Designing an antibody against an MbtH-like domain-containing protein

The site on this MbtH-like domain-containing protein poses a mixed chemical problem. Tryptophans and aliphatic side chains lie close to acidic residues and exposed backbone, so an antibody must cover nonpolar surface while leaving polar groups with a partner or with access to water. Every structure and binding effect described here is a computational prediction, not a measurement.

The target sequence is: MTSVFDRDDIQFQVVVNHEEQYSIWPDYKAIPNGWRAVGKSGLKKDCLAYIDEVWTDMRPLSLRQQMAEAAAQ

The starting heavy and light variable domains are: VH: EVQLVESGGALVQPGRSLRLSCAASGFSSSHKRFHWVRQAPGKGLEWVSGIAGPKDKTGYADSVKGRFTISRDNAKNSLYLQVNSLRAEDTALYYCVKLNALAIVLGYGGYIIAYWGQGTLVTVSS VL: DIVMTQFPLSLPVTPGEPASISCRSSQSFYQSPFSSGVDWYLQKPGQSPQLLIYLVSNRASGVPDRFSGSGSGTDFTLKISRVEAEDVGVYYCMQGFYWITFGQGTRLEIK

The two are predicted to dock like this:
């Protein structure tokens, strides 16, 4: 990326969607439809560290549920 | 600079146990996503176990479930693998690895294995 | 569990010729609006594996542009436009969405 997402010196926030997928987002820009803030902000490295701690299963929620239902059969 | 140093590998008979250790250093954050990956002589890479997240969520390959237990000591930056009921097919070089996050934008991004140790050799021979 | 299947498992190549390695996942990781997939690692003889391609198509730092990755859904491909002697080794695809799964590896050799 050659955009704002390459900057290490601006404030980001962490956002999440209904599939429990995470993203960083500039804290000065409107959050895209379908995403919501989780209450974590900071520099890119701080936001990525948070995501690394909380997003341990990167499968979309719908896939996780599908695979869990299949395993229970 | 992140460094991962494994120890505890040995030559043992089937049915015995070992405790593998990984001393980690050079971390600039509280990132705690570690895994064990093994490679049998002349064979491919095989994920063995991982530990991640603030509640120490663990995972195991089917081939080791019930026999291996991953743990860590965050105060010592150390990762452990208790390997019980060893079998000949467990013979391998065991690597300690750490995943690093890349930029993650709207779900596009991910994790890579950024650092590999040199490995510790476990040989199970009757 | 998620299974990653590579082919071919052995790939002898004449220097200067192209090479192509396929990786197939037992589960699709594609979810609209996202496109996501696999990483590729190279293990040169006597060395630990090193990252080659991440997130399907992005070259890691220092990787020559003769390496490229593509794919989506369940089917992914690594290509080398012109094989050089230093490219000898075993190539692995990997998924990291739910723990880690490696493909079986593709041994690239100079014939």
């Amino acid at each position: 990326m050659t955009s704002v997402f390459d900057r290490d010196d601006i404030q980001f926030q962490v956002v999440v969607n209904h599939e429990e997928q995470y993203s960083i987002w500039p804290d000065y820009k409107a959050i895209p439809n379908g995403w919501r803030a989780v209450g974590k902000s900071g520099l890119k490295k701080d936001c990525l560290a948070y995501i690394d701690e909380v997003w341990t299963d990167m499968r979309p929620l719908s896939l996780r549920q599908q695979m869990a239902e299949a395993a229970a059969q | 600079e992140v460094q991962l140093v494994e120890s505890g590998g040995a030559l043992v008979q089937p049915g015995r146990s070992l405790r593998l250790s990984c001393a980690a250093s050079g971390f600039s954050s509280s990132h705690k996503r570690f895994h064990w990956v093994r490679q049998a002589p002349g064979k491919g890479l095989e994920w063995v176990s991982g530990i991640a997240g603030p509640k120490d969520k663990t995972g195991y390959a089917d081939s080791v479930k019930g026999r291996f237990t991953i743990s860590r000591d965050n105060a010592k930056n150390s990762l452990y693998l208790q390997v019980n009921s060893l079998r000949a097919e467990d013979t391998a070089l065991y690597y300690c690895v750490k995943l690093n996050a890349l930029a993650i934008v709207l779900g596009y991004g991910g994790y890579i294995i950024a650092y590999w140790g040199q490995g510790t050799l476990v040989t199970v021979s009757s | 569990d998620i299974v990653m299947t590579q082919f071919p498992l052995s790939l002898p190549v004449t220097p200067g010729e192209p090479a192509s390695i396929s990786c197939r996942s037992s589960q699709s990781f594609y979810q609209s609006p996202f496109s996501s997939g696999v990483d590729w690692y190279l293990q040169k003889p006597g060395q630990s594996p090193q990252l080659l391609i991440y997130l399907v198509s992005n070259r890691a730092s220092g990787v020559p542009d003769r390496f490229s990755g593509s794919g989506s859904g369940t089917d992914f491909t690594l290509k080398i436009s012109r094989v050089e002697a230093e490219d000898v080794g075993v190539y692995y695809c990997m998924q990291g969405f739910y723990w880690i799964t490696f493909g079986q590896g593709t041994r690239l050799e100079i014939k």

Numbering runs sequentially along each chain and follows no antibody scheme. At the start, CDR-H3 lies along target S23 to W25, with heavy L106 against target W25, P32 and W35. Heavy R33 forms a salt bridge with target D52, and CDR-L3 meets target D57 to R59. Each trial modifies the best design so far, called the parent, and its substitutions are carried forward only if it ranks higher.

Trial 1 combines heavy P54E, G107S and Y111L, and ranks level with the parent. In CDR-H2, heavy E54 gains a hydrogen bond from its backbone to target D52. In CDR-H3, S107 only grazes the target, and L111 loses the tyrosine's contacts with target D52 and M58. The pose also shifts, which obscures the individual effects.

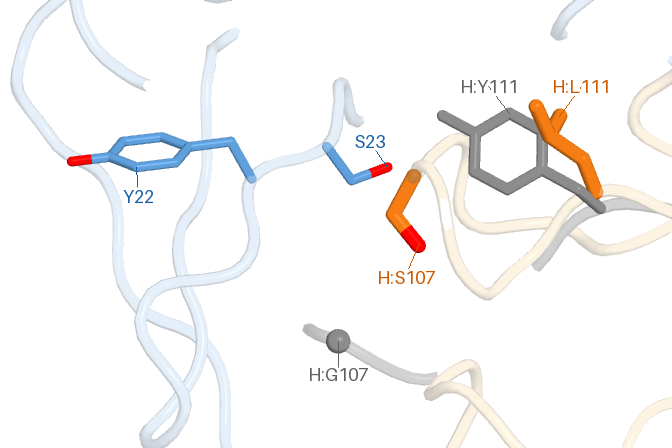
Heavy Y111L and G107S near target Y22 and S23, with the old binder laid onto the new pose, old side chains gray, new ones orange and target residues blue. The close-ups each come from a single predicted structure, whose polar contacts are dashed; the description keeps to bonds found in a majority of the models.

Trial 2, heavy G53K with light F97L and Y98P, is predicted to weaken binding. In the parent, heavy G53 hardly reaches the target, light F97 shares a backbone hydrogen bond with target M58, and light Y98 rests against target D57 and R59. The variant cannot be placed reliably. Proline may distort CDR-L3, but no substitution is isolated.

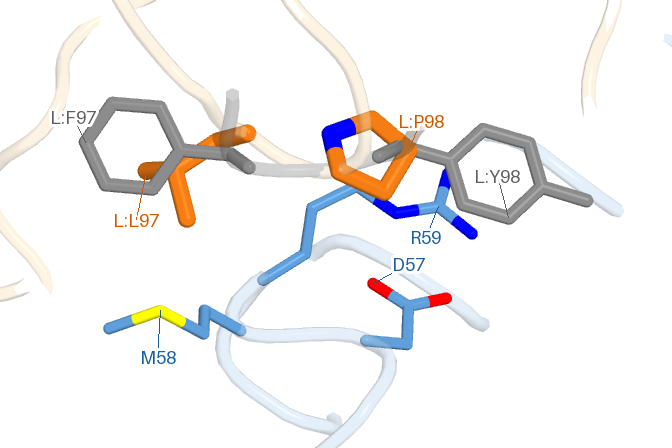
Light F97L and Y98P with target D57, M58 and R59.

In trial 3, heavy R33H and G110M with light F97L come out behind in the prediction. No dependable structure results. Histidine is shorter than arginine and mostly neutral, so it probably cannot maintain the salt bridge from CDR-H1 to target D52 or the hydrogen bonds to the backbone of target D52 and W55. Heavy M110 also adds bulk near target M58.

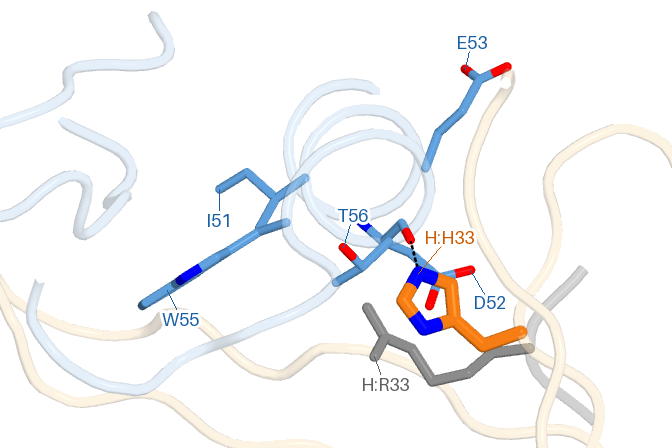
Heavy R33H with target D52, W55 and T56.

Trial 4 makes light Y98V alone, and the predicted effect is negative. The new pose is uncertain, but a short, branched valine plausibly cannot cover target D57 and R59 as the aromatic ring does. Losing that ring could also contribute to the result of trial 2.

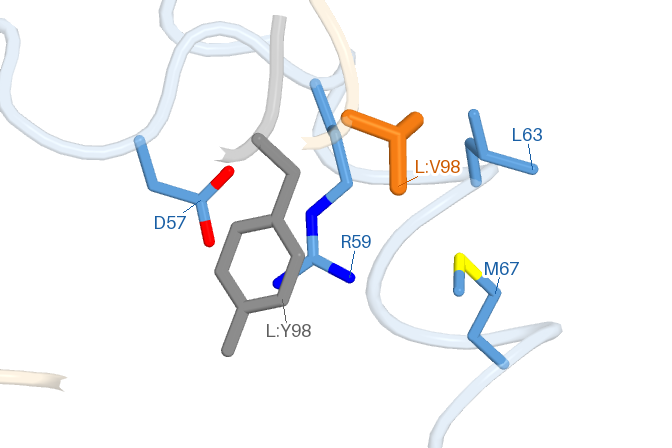
Light Y98V with target D57, R59, L63 and M67.

Trial 5 pairs heavy R33W with heavy I104Y and ranks lower. Tryptophan removes the charge facing target D52. Tyrosine enlarges a CDR-H3 residue that sits against target W55 and bonds through its backbone to target S23 and I24. Either change could be disruptive, and the model gives no trustworthy pose.

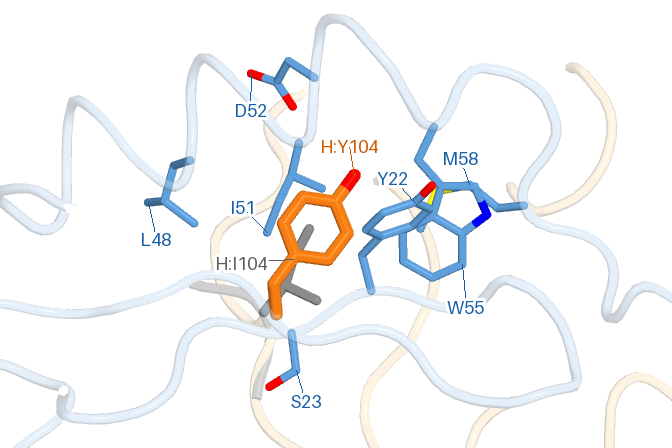
Heavy I104Y with target S23, I51 and W55.

Trial 6 introduces heavy G109A with light F34I and G96A, leaving predicted binding about the same. Heavy A109 reaches target W55, while light I34 in CDR-L1 keeps target Q21 but loses W35. Light position 96 stays at the fringe of target M58. Small gains and losses may cancel.

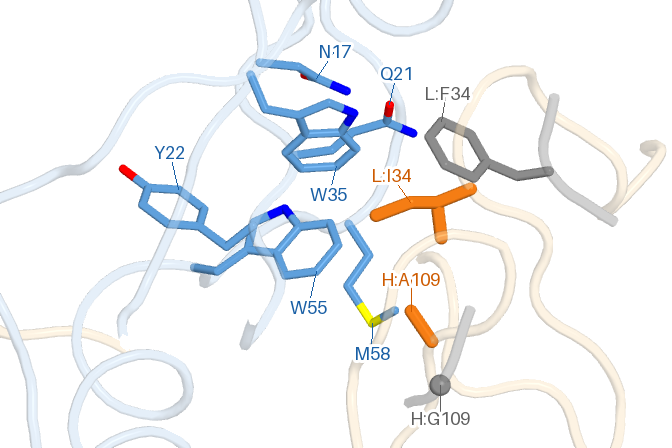
Light F34I and heavy G109A with target Q21, W35 and W55.

Trial 7, heavy A101L, is predicted to strengthen binding. The alanine in CDR-H3 only brushes target L48 and D52, whereas leucine lies against L48, I51 and D52 on the target helix. Heavy K57 also gains a hydrogen bond to target T56. The longer side chain probably buries nonpolar surface that alanine leaves open. This design becomes the parent.

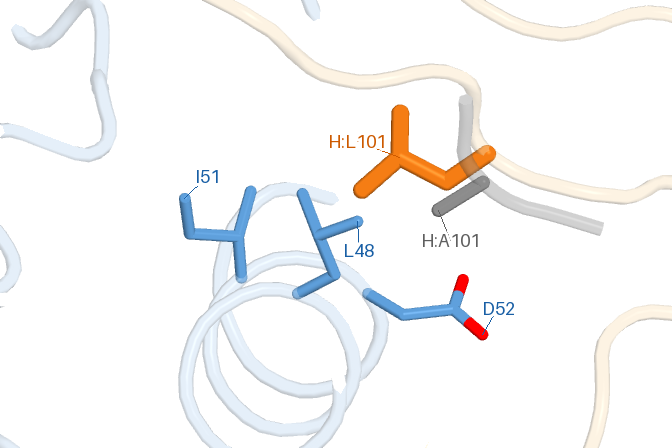
Heavy A101L with target L48, I51 and D52.

With heavy I104L and light F97R, trial 8 ranks alongside the new parent. Heavy L104 keeps the backbone hydrogen bonds and adds contact with target I51 and M58, while light R97 retains the backbone bond to target M58. Heavy K57 loses its hydrogen bond. Both substituted positions bond through the main chain, which may explain why they accept these replacements.

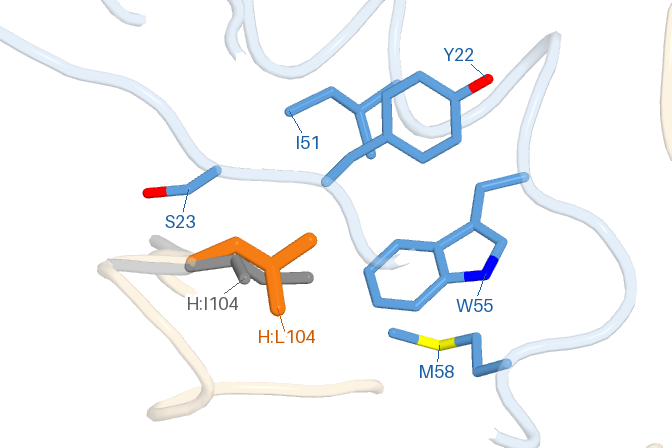
Heavy I104L with target S23, I51, W55 and M58.

Trial 9 makes light Q31L, and the predicted effect is neutral. This CDR-L1 residue moves from target P60 to E19, and the heavy K57 bond again disappears. A charged glutamate presumably offers leucine little nonpolar surface to bury.

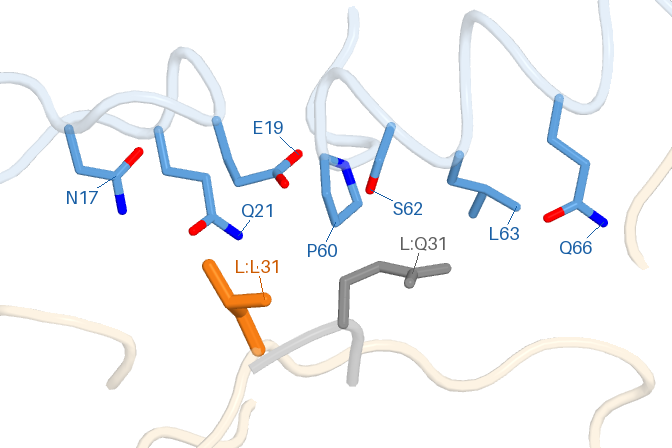
Light Q31L with target E19, Q21 and P60.

Trial 10 combines heavy V105S and G109I with light F34R and is predicted to boost binding greatly. Heavy I109 settles against target W55, where glycine had no stable contact. Heavy S105 stays on target F5, and light R34 gives up a marginal contact with target Q21. Within CDR-H3, A103 now meets target I24, and the hydrogen bond to target S23 passes from the backbone of heavy I104 to that of G107.

Covering the tryptophan more fully than alanine can in trial 6 is a reasonable explanation, but the contributions cannot be separated. All three substitutions enter the parent.

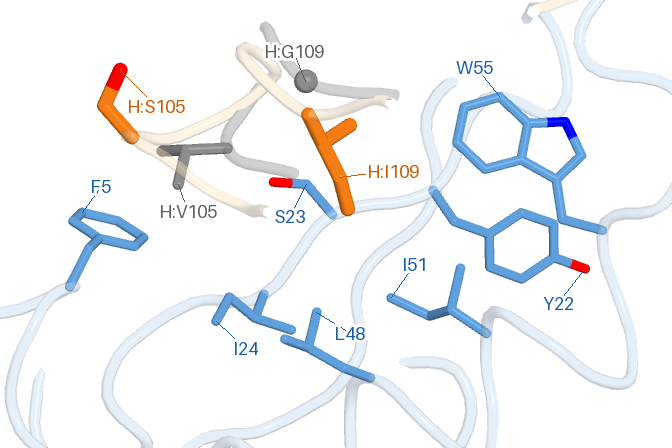
Heavy V105S and G109I with target F5, S23, I24 and W55.

In trial 11, light F97L alone leaves the ranking essentially unchanged. Leucine preserves both the packing and the backbone hydrogen bond with target M58. Although the parent differs, this suggests that the accompanying substitutions account for the losses in trials 2 and 3.

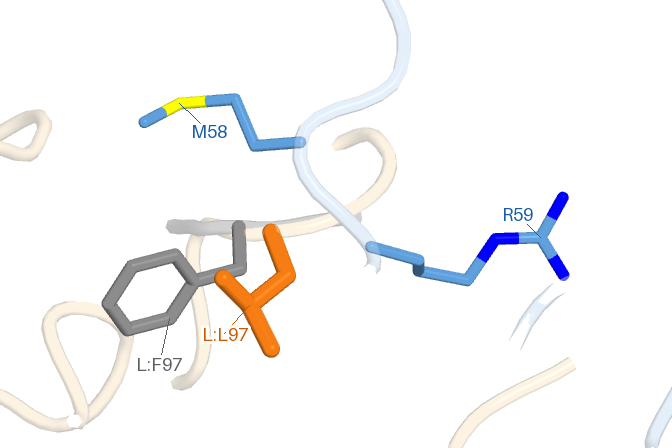
Light F97L with target M58 and R59.

Trial 12, light G37L, makes no appreciable difference to predicted binding. Unlike glycine, this CDR-L1 leucine reaches target M58, but light F97 shifts from that methionine to target R59 and P60. One side chain seems simply to take over from another.

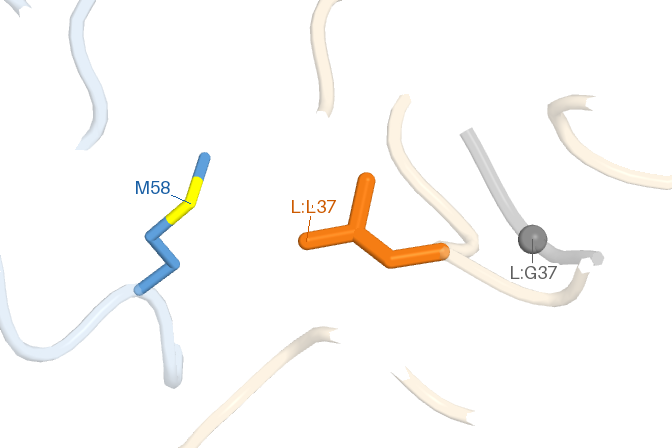
Light G37L with target M58.

Trial 13 joins heavy R33D to light F97H and ranks far lower. The parent's arginine pairs with target D52 and bonds to the backbone of target D52, W55 and T56. Aspartate cannot donate those hydrogen bonds and would put like charges together. This is a likely cause, although the pose is unresolved and light H97 may contribute.

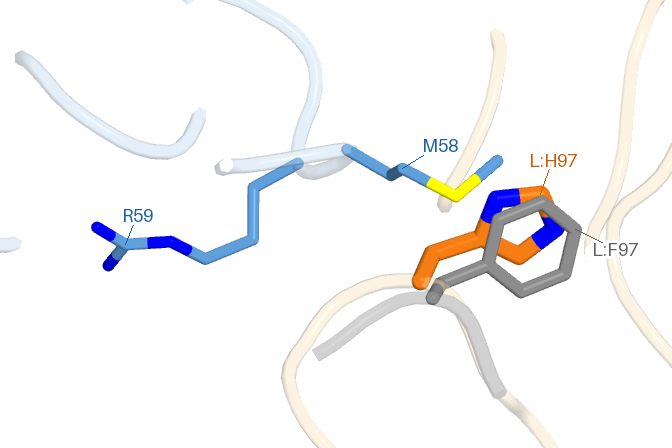
Light F97H with target M58 and R59.

Trial 14, heavy Y111P with light Q27S and F97D, comes out even in the prediction. Heavy P111 keeps target M58 but loses the hydrogen bond and packing with target D52, and light S27 lets go of target L63. Light D97 still holds the backbone of target M58. The lost contacts may be minor, or offset as heavy R33 and L101 close in on target D52.

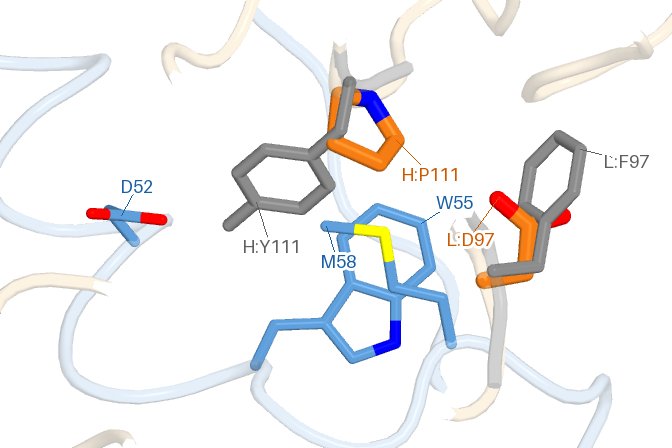
Light F97D and heavy Y111P with target D52, W55 and M58.

Heavy Y111F, in trial 15, ranks about the same as the parent. The ring remains against target D52 and M58, and only the hydrogen bond to D52 disappears. That bond apparently adds little, perhaps because water can replace it.

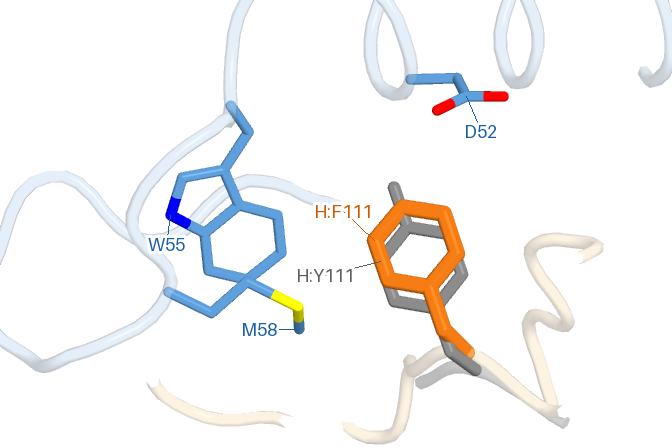
Heavy Y111F with target D52, W55 and M58.

Trial 16 introduces heavy G53R, with a neutral predicted effect. Arginine lies against target E53, which glycine scarcely reaches, but forms no salt bridge. Meanwhile heavy H31 loses target E53 and heavy R33 loses its bond to the target T56 backbone, so the change looks like an exchange of contacts.

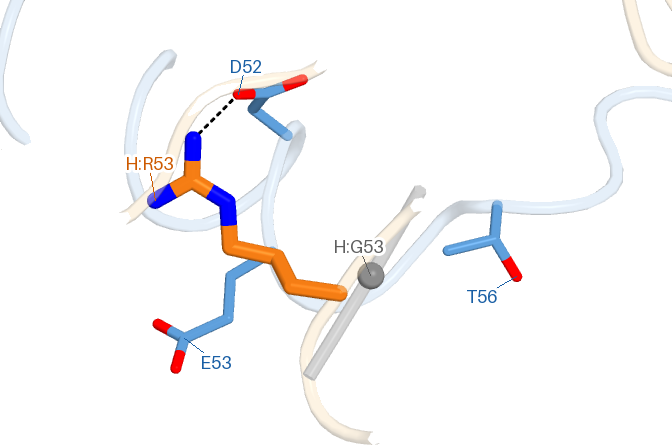
Heavy G53R with target D52, E53 and T56.

Trial 17, heavy L101A with light F97I, is predicted to diminish binding. Heavy A101 still touches target L48 but loses I51, which heavy I109 now contacts. Light I97 keeps its interactions with target M58 and adds R59. Read with trial 7, this points to the missing leucine as the probable cause.

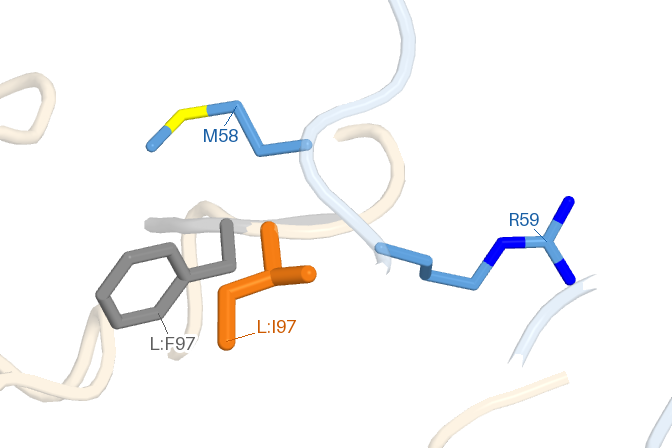
Light F97I with target M58 and R59.

In trial 18, heavy P54K and light Q31L come out ahead in the prediction, and both are kept. Heavy K54 replaces proline's packing against target E53 with a hydrogen bond between their backbones, possibly because it has the amide hydrogen that proline lacks. Light Q31 has no lasting contact in this parent, but leucine nestles against target Q21, W35 and W55, and the light Y30 backbone bonds to target Q21.

The same leucine meets target E19 in trial 9 without predicted benefit. Its value may depend on the surrounding loops, or the gain may come from heavy K54.

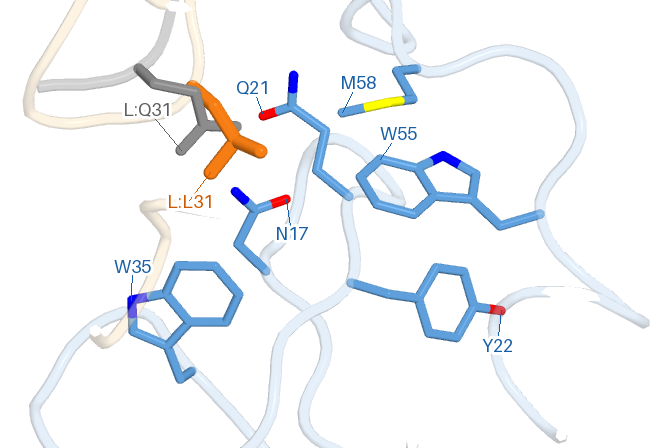
Light Q31L with target Q21, W35 and W55.

The design from trial 18 is the best overall. It carries heavy P54K, A101L, V105S and G109I with light Q31L and F34R, ranks far higher than the start, and has a confidently predicted interface.

Its sequences are: VH: EVQLVESGGALVQPGRSLRLSCAASGFSSSHKRFHWVRQAPGKGLEWVSGIAGKKDKTGYADSVKGRFTISRDNAKNSLYLQVNSLRAEDTALYYCVKLNLLAISLGYIGYIIAYWGQGTLVTVSS VL: DIVMTQFPLSLPVTPGEPASISCRSSQSFYLSPRSSGVDWYLQKPGQSPQLLIYLVSNRASGVPDRFSGSGSGTDFTLKISRVEAEDVGVYYCMQGFYWITFGQGTRLEIK

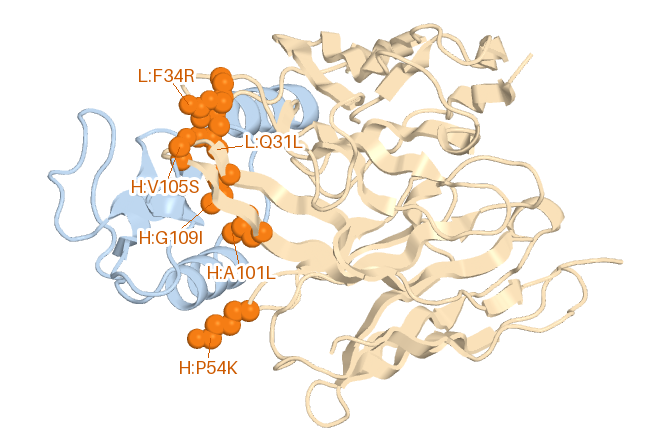
The final complex, with the target pale blue, the binder pale orange and side chains that differ from the start as orange spheres.

Against this target, the predictions favor sizeable aliphatic side chains over the nonpolar patches. The clearest case is leucine at heavy 101, against target L48 and I51. Isoleucine at heavy 109 and leucine at light 31 cover target tryptophans, although each improves the ranking only in company with other substitutions. Heavy L106, never varied, lies against target W25, P32 and W35 in both the starting and final designs.

Around this core, the predictions favor keeping tyrosine at light 98, against target D57 and R59, and arginine at heavy 33. Every variant lacking that arginine ranks lower, though each has other changes, and the final model retains its bond to the target W55 backbone without the salt bridge. Heavy 54 and 107 and light 30 and 97 supply main-chain hydrogen bonds, while light 97 and heavy 111 accept varied side chains. The changes to avoid, by these predictions, are shrinking heavy 101 to alanine, removing the ring at light 98, and replacing heavy R33, especially with an acid facing target D52.